Client: What is the target?

Consultant: It is a glutaredoxin family protein from Paraburkholderia, possibly just one domain of it.

Client: These are the sequences, beginning with the target: MQTRTKPPRLVLYGRAWCHLCDDMHAALAPLAAAAGAQIEVIDVDSDPAFQALYDELVPVLLGDGVELCHYHLDEARVRAALGLGV

The starting antibody Fv: VH: QVQLVQSGAEVKKPGASVKVSCRASGYTFTDHRLHWVRQAPGQGLEWMGWSRAKVGFTNYTQKFQGRVTLTTDTSINTAYMELSRLRPDDTAVYYCARSFRDPGRPPRLDPWGQGTLVTVSS VL: QSVLTQPPSASGSPGQSVTISCTGTSNGLGGYNYVSWYQHHPGKAPKLMIYEDSKRPSGVPDRFSGSKSGNTASLTVSGLQAEDEADYYCNSLLDPLTRVFGGGTKLTVL

Predicted complex (target, then binder):
Amino acid sequence: MQTRTKPPRLVLYGRAWCHLCDDMHAALAPLAAAAGAQIEVIDVDSDPAFQALYDELVPVLLGDGVELCHYHLDEARVRAALGLGV
Amino acid sequence: QVQLVQSGAEVKKPGASVKVSCRASGYTFTDHRLHWVRQAPGQGLEWMGWSRAKVGFTNYTQKFQGRVTLTTDTSINTAYMELSRLRPDDTAVYYCARSFRDPGRPPRLDPWGQGTLVTVSS
Amino acid sequence: QSVLTQPPSASGSPGQSVTISCTGTSNGLGGYNYVSWYQHHPGKAPKLMIYEDSKRPSGVPDRFSGSKSGNTASLTVSGLQAEDEADYYCNSLLDPLTRVFGGGTKLTVL
Repeated sequence: MQTRTKPPRLVLYGRAWCHLCDDMHAALAPLAAAAGAQIEVIDVDSDPAFQALYDELVPVLLGDGVELCHYHLDEARVRAALGLGV
Repeated sequence: QVQLVQSGAEVKKPGASVKVSCRASGYTFTDHRLHWVRQAPGQGLEWMGWSRAKVGFTNYTQKFQGRVTLTTDTSINTAYMELSRLRPDDTAVYYCARSFRDPGRPPRLDPWGQGTLVTVSS
Repeated sequence: QSVLTQPPSASGSPGQSVTISCTGTSNGLGGYNYVSWYQHHPGKAPKLMIYEDSKRPSGVPDRFSGSKSGNTASLTVSGLQAEDEADYYCNSLLDPLTRVFGGGTKLTVL
């Protein structure tokens, strides 16, 4: 059981019809569950500002506004951000 | 046919400015970033920055901060790179290139414009 | 210096194979960043030869191939021909908003 402070806010920028996005979400879900963290999924096409920043980078995962990984889940980095063990 | 056609060669004095155009055809201009890359004589390719027409976002390397302006005119599907306060070491061939991706995949630079020689001489 | 390191030159005889390396500093190419390769003949536009580490665009001969292992990407040109004499550049993300080219490799066909 982790004894750390509140887990970081996880934001996953993605889009419809995106296999990489689906794969990252599937890989992230068990890690978020283990840490009691919620995943906010944002469609980059819902806002021109998101599209301009992330259109070529999706999927991109942020923790507390800091990029953890893009295209593929970096499990080690995500575990560290969530306070989970190796 | 997807195509990028650039403006012609320029000869400039140090301290002047140059504005290179890149006209796009065969794709939806506003859907893609357009990158600028230069090659000075005897040097490799140097990435300068990109612009995105739809929302007017741009990004450039710190080396060019304060000297480069990237703009677009969507009515004629044309991107512009303006470089000010020119120095002799800005002599280079300047290329535009489209950032293209398949859905859900990472991008690549394809196609490229034919290049624009800018010569800066005192 | 570029964060992507290429040898400055490579050479081979017609019909042989040559491999050009592109190595990132730290973890720049490892794991999740993709590499593209560009051929540049003097006086012409650069041409995309390989994208997504190993994919070949339509119209690029299958004697051009790419791979990536760990922090090193490789472009292999087999069955060398005189027209393959050119500069070759790798390219990848530096961060979400920027891209970087390797220093380039001049390929000479002997």

Where is the site?

Consultant: It spans target residues R15 to L20, P48 to V58 and E67 to D74, largely loops with some helix and strand. H: and L: mark the antibody's heavy and light chains, numbered sequentially, and unprefixed residues are the target's. All structures and outcomes here are computed predictions, with nothing measured in a lab.

Client: What does H:K54Y do in CDR-H2?

Consultant: It is predicted to be harmless, but brings no gain. Neither the start nor the mutant settles into a reliable pose, so there are no contacts to interpret. The start remains the working design.

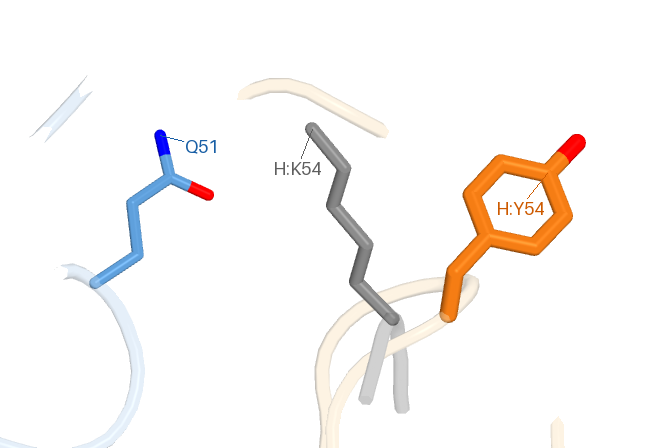
H:K54Y near target Q51, with the old side chain gray, the new one orange and target residues blue. Here and below, any dashes link polar atoms that lie close in one sampled model; a bond that most other predictions lack is treated as absent in the text.

Client: And H:G104L/L:L97R, in the two CDR3 loops?

Consultant: The pair is predicted to be harmful. It adds bulk to CDR-H3 and charge to CDR-L3, but the pose is still uncertain and neither substitution can be singled out. Both are dropped.

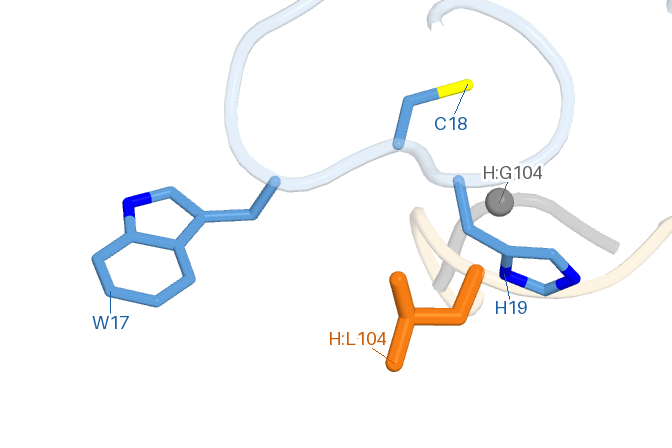
H:G104L with target W17, C18 and H19.

Client: What about H:R52Y?

Consultant: This substitution is predicted to be helpful. A defined pose emerges, in which the CDR-H2 tyrosine rests against target D55 and hydrogen-bonds to it. A ring bearing a hydroxyl may fit there better than a long, flexible arginine. This mutant becomes the working design.

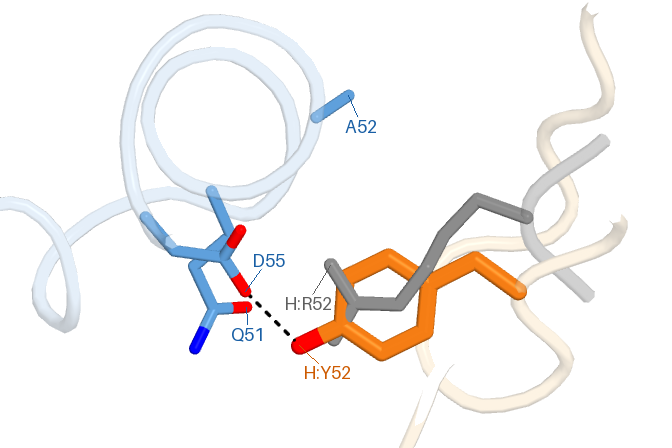
H:R52Y with target Q51, A52 and D55.

Client: How does H:R33D fare in CDR-H1?

Consultant: It is predicted to be damaging. The arginine forms salt bridges with D55 and E56 and hydrogen-bonds to the backbone of Q51 and A52. With aspartate the antibody sits differently, and this residue touches G85 instead. The acidic patch probably repels another negative charge, so arginine stays.

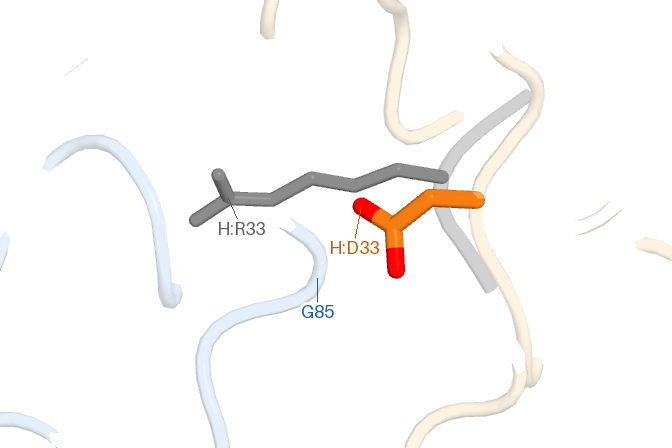
H:R33D with target G85, the old binder laid onto the new pose.

Client: And H:R33N/H:F57L?

Consultant: Together they are predicted to be very harmful. H:R33 anchors the acidic patch and H:F57, in CDR-H2, lies against A52, whereas the mutant has no dependable pose. Asparagine lacks arginine's charge and reach, a plausible cause, though the leucine may contribute. Neither is kept.

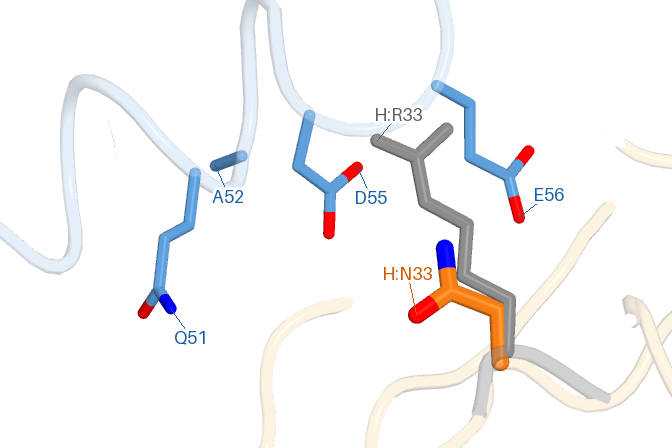
H:R33N with target Q51, A52, D55 and E56, the mutant laid onto the earlier design's pose.

Client: What happens with L:Y34S?

Consultant: The substitution is predicted to be harmful. This CDR-L1 tyrosine packs against Y71 and hydrogen-bonds to H72, while serine holds no lasting contact, presumably because it is too short. L:Y32 picks up H70, which evidently does not compensate. L:Y34 stays.

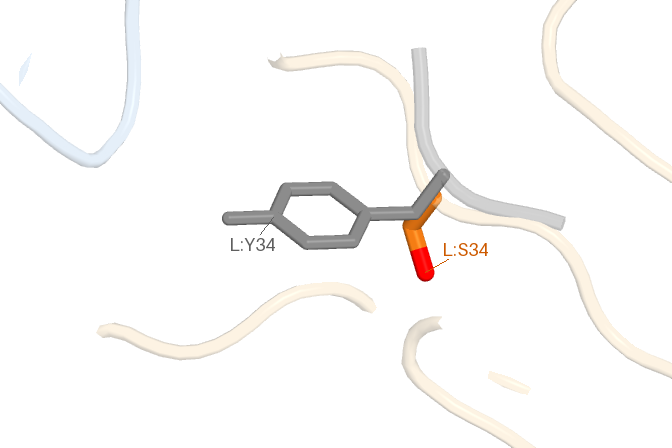
L:Y34S, with the old binder laid onto the new pose and no target residue close enough to draw.

Client: How about L:L97Q?

Consultant: It is predicted to be tolerated, with no real change. The CDR-L3 leucine lies against L53, and glutamine keeps that contact while adding a hydrogen bond to the L53 backbone. The bond may only repay the cost of shielding a polar group from water. The working design keeps leucine.

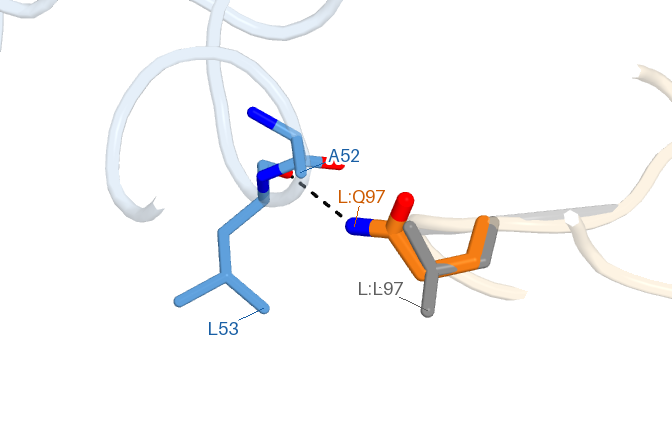
L:L97Q with target A52 and L53.

Client: And H:V55I in CDR-H2?

Consultant: That one is predicted to be harmless, and no better. Both branched hydrophobic side chains sit against P48, Q51 and A52, so the extra carbon seems to add little. Elsewhere, L:Y32 trades H72 for C69, H70 and a hydrogen bond to D74. Valine is retained.

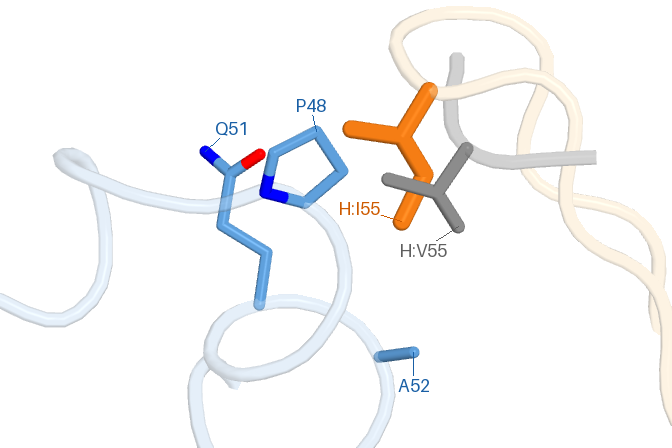
H:V55I with target P48, Q51 and A52.

Client: What does L:L93Q do?

Consultant: The outcome is level, so it is predicted to be tolerated. Either residue at this CDR-L3 position only grazes L57, H70 and Y71, which may be why polarity matters little. H:F57 gains a contact with A49 and H:R101 loses its salt bridge to D55. The substitution is not carried forward.

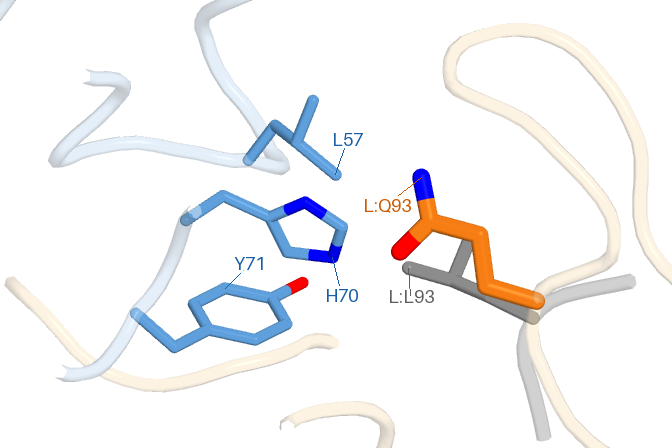
L:L93Q with target L57, H70 and Y71.

Client: And H:R33P/H:V55I?

Consultant: This pair is predicted to be severely damaging. The arginine's salt bridges and backbone hydrogen bonds go, and no convincing pose remains. Since H:V55I alone is neutral, the proline is the likely cause: it has no charge or hydrogen-bond donor and may distort CDR-H1. The working design is unchanged.

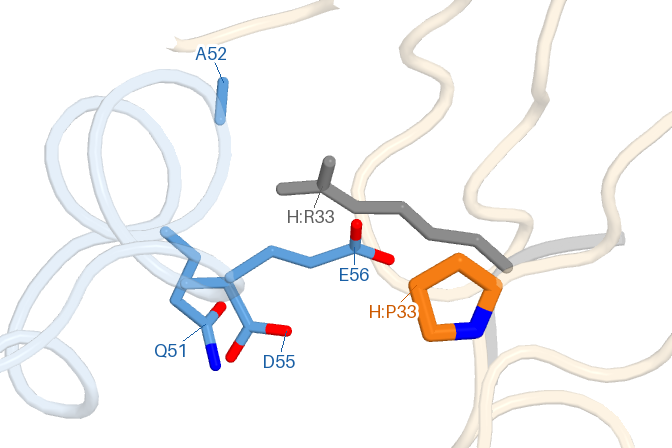
H:R33P with target Q51, A52, D55 and E56.

Client: What about H:P107G in CDR-H3?

Consultant: It is predicted to be highly damaging. Proline packs against E56, and with glycine the pose becomes uncertain. Glycine removes the ring and frees the backbone, so the loop may lose its shape. Proline stays.

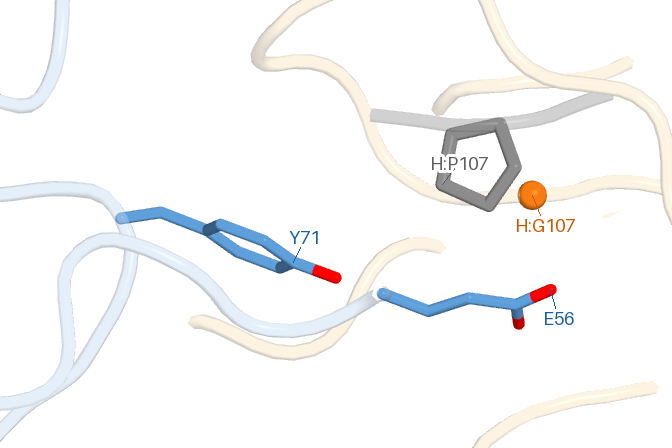
H:P107G with target E56 and Y71.

Client: How does H:R101D/H:R105Y fare?

Consultant: The combination is predicted to be very harmful. In CDR-H3, H:R101 makes a salt bridge and a backbone hydrogen bond with D55 and packs along D55 and E56, despite the like charge of R15 nearby. H:R105 touches L20. The mutant has no reliable pose. Aspartate facing the acidic patch is a reasonable suspect, but the tyrosine's share is unknown. Both are discarded.

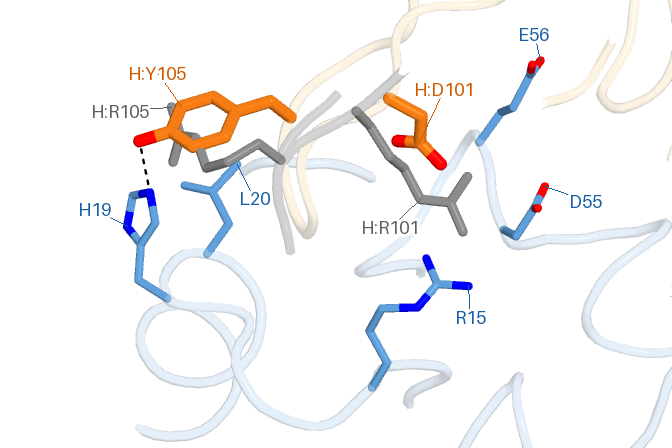
H:R101D/H:R105Y with target R15, H19, L20, D55 and E56.

Client: And H:P107Y?

Consultant: It is predicted to be damaging, though less so than glycine. Proline's contact with E56 again gives way to an unsettled pose. A large side chain apparently cannot replace the ring's compact shape or its restraint on the backbone, so it is not adopted.

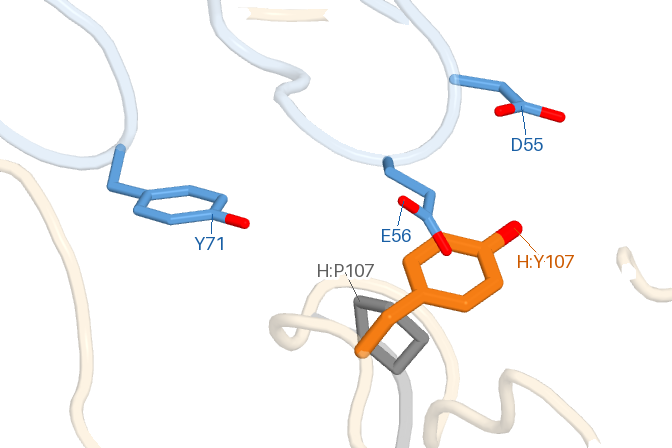
H:P107Y with target D55, E56 and Y71.

Client: What does H:F57K do?

Consultant: It is predicted to be advantageous. Lysine lies against A52 just as phenylalanine does, and H:V55 loses its contact with Q51. No salt bridge appears, and the contacts do not explain the gain. The working design now carries H:R52Y/H:F57K.

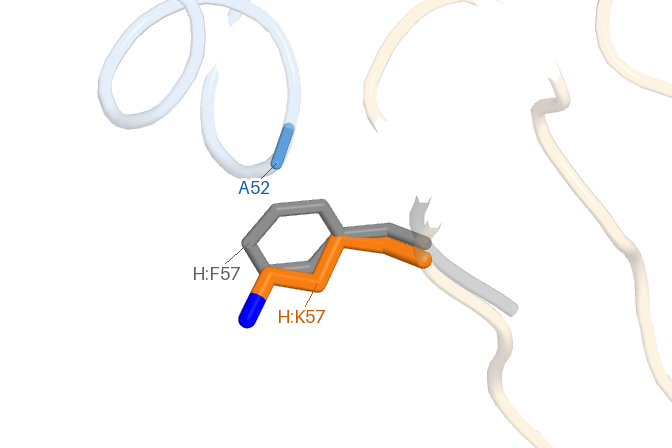
H:F57K with target A52.

Client: How about H:P107S?

Consultant: Serine is predicted to be very harmful. The packing against E56 is lost along with any dependable pose. Glycine, tyrosine and serine all do worse, which suggests the loop relies on proline's rigidity. The working design keeps it.

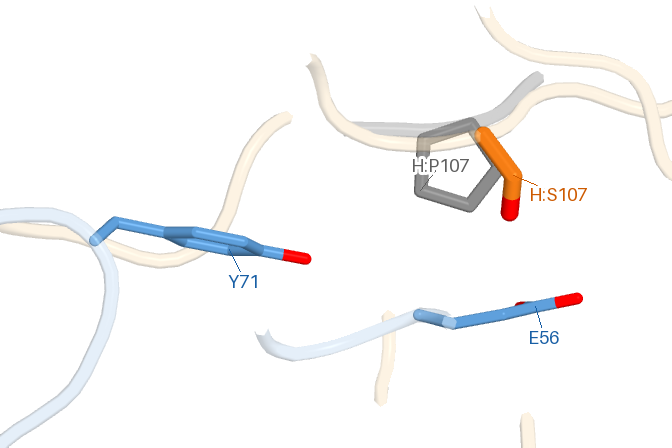
H:P107S with target E56 and Y71.

Client: And H:R105G/L:Y32R?

Consultant: The pair is predicted to be highly advantageous, and both are kept. H:R105 gives up its contact with L20, and the glycine forms a backbone-to-backbone hydrogen bond with V58, perhaps because the loop can lie closer. H:P103 now packs and hydrogen-bonds at R15, and H:R101 gains packing against D55.

In CDR-L1, the tyrosine lies along H72, L73 and D74 and bonds to the L73 backbone. Arginine instead packs against C69 and H70 and forms a salt bridge with D74. Meanwhile D55 loses its salt bridge to H:R33 and its hydrogen bond to H:Y52, and L:P96 leaves L57. Neither substitution appears alone, so the credit cannot be divided.

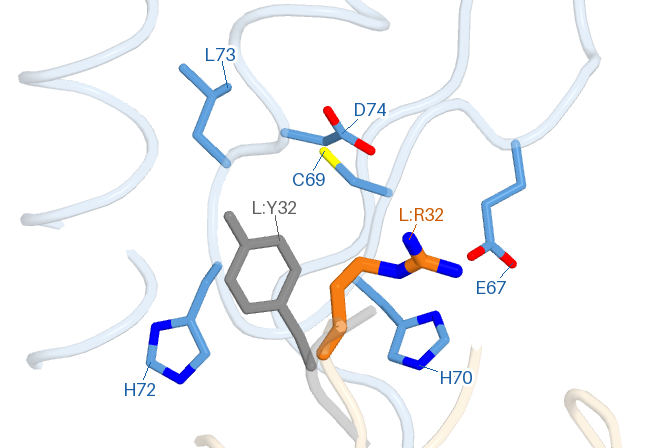
L:Y32R with target E67, C69, H70, H72, L73 and D74.

Client: Which design is best overall?

Consultant: H:R52Y/H:F57K/H:R105G/L:Y32R is predicted to be far better than the start, with a confidently modelled interface. Its sequence is: VH: QVQLVQSGAEVKKPGASVKVSCRASGYTFTDHRLHWVRQAPGQGLEWMGWSYAKVGKTNYTQKFQGRVTLTTDTSINTAYMELSRLRPDDTAVYYCARSFRDPGGPPRLDPWGQGTLVTVSS VL: QSVLTQPPSASGSPGQSVTISCTGTSNGLGGRNYVSWYQHHPGKAPKLMIYEDSKRPSGVPDRFSGSKSGNTASLTVSGLQAEDEADYYCNSLLDPLTRVFGGGTKLTVL

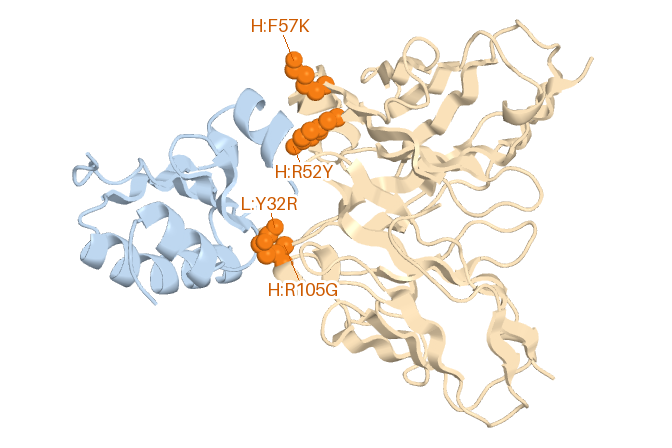
The whole final complex, with the target pale blue, the binder pale orange and the side chains that differ from the start as orange spheres.

Client: So what does this target want from a binder?

Consultant: The predictions favor long, positive side chains at the acidic patch: H:R33 pairs with E56, supported by a hydrogen bond from H:S99, and H:R101 pairs with D55. Beside them, they favor tyrosine at H:52 against Q51 and D55, a branched hydrophobic residue at H:55 against P48 and A52, and lysine over phenylalanine at H:57.

CDR-H3 does best with proline at H:107, while H:P103 meets R15, W17 and C18 and H:P106 meets Y71. Glycine at H:105, bonded to V58, is favored together with arginine at L:32, paired with D74. The light chain also holds Y71 and H72 through L:Y34 and H70 through L:N33, while L:93 and L:97 accept leucine or glutamine.

The predictions argue against acidic residues facing D55 and E56, replacing H:R33 or H:P107, and shrinking L:Y34.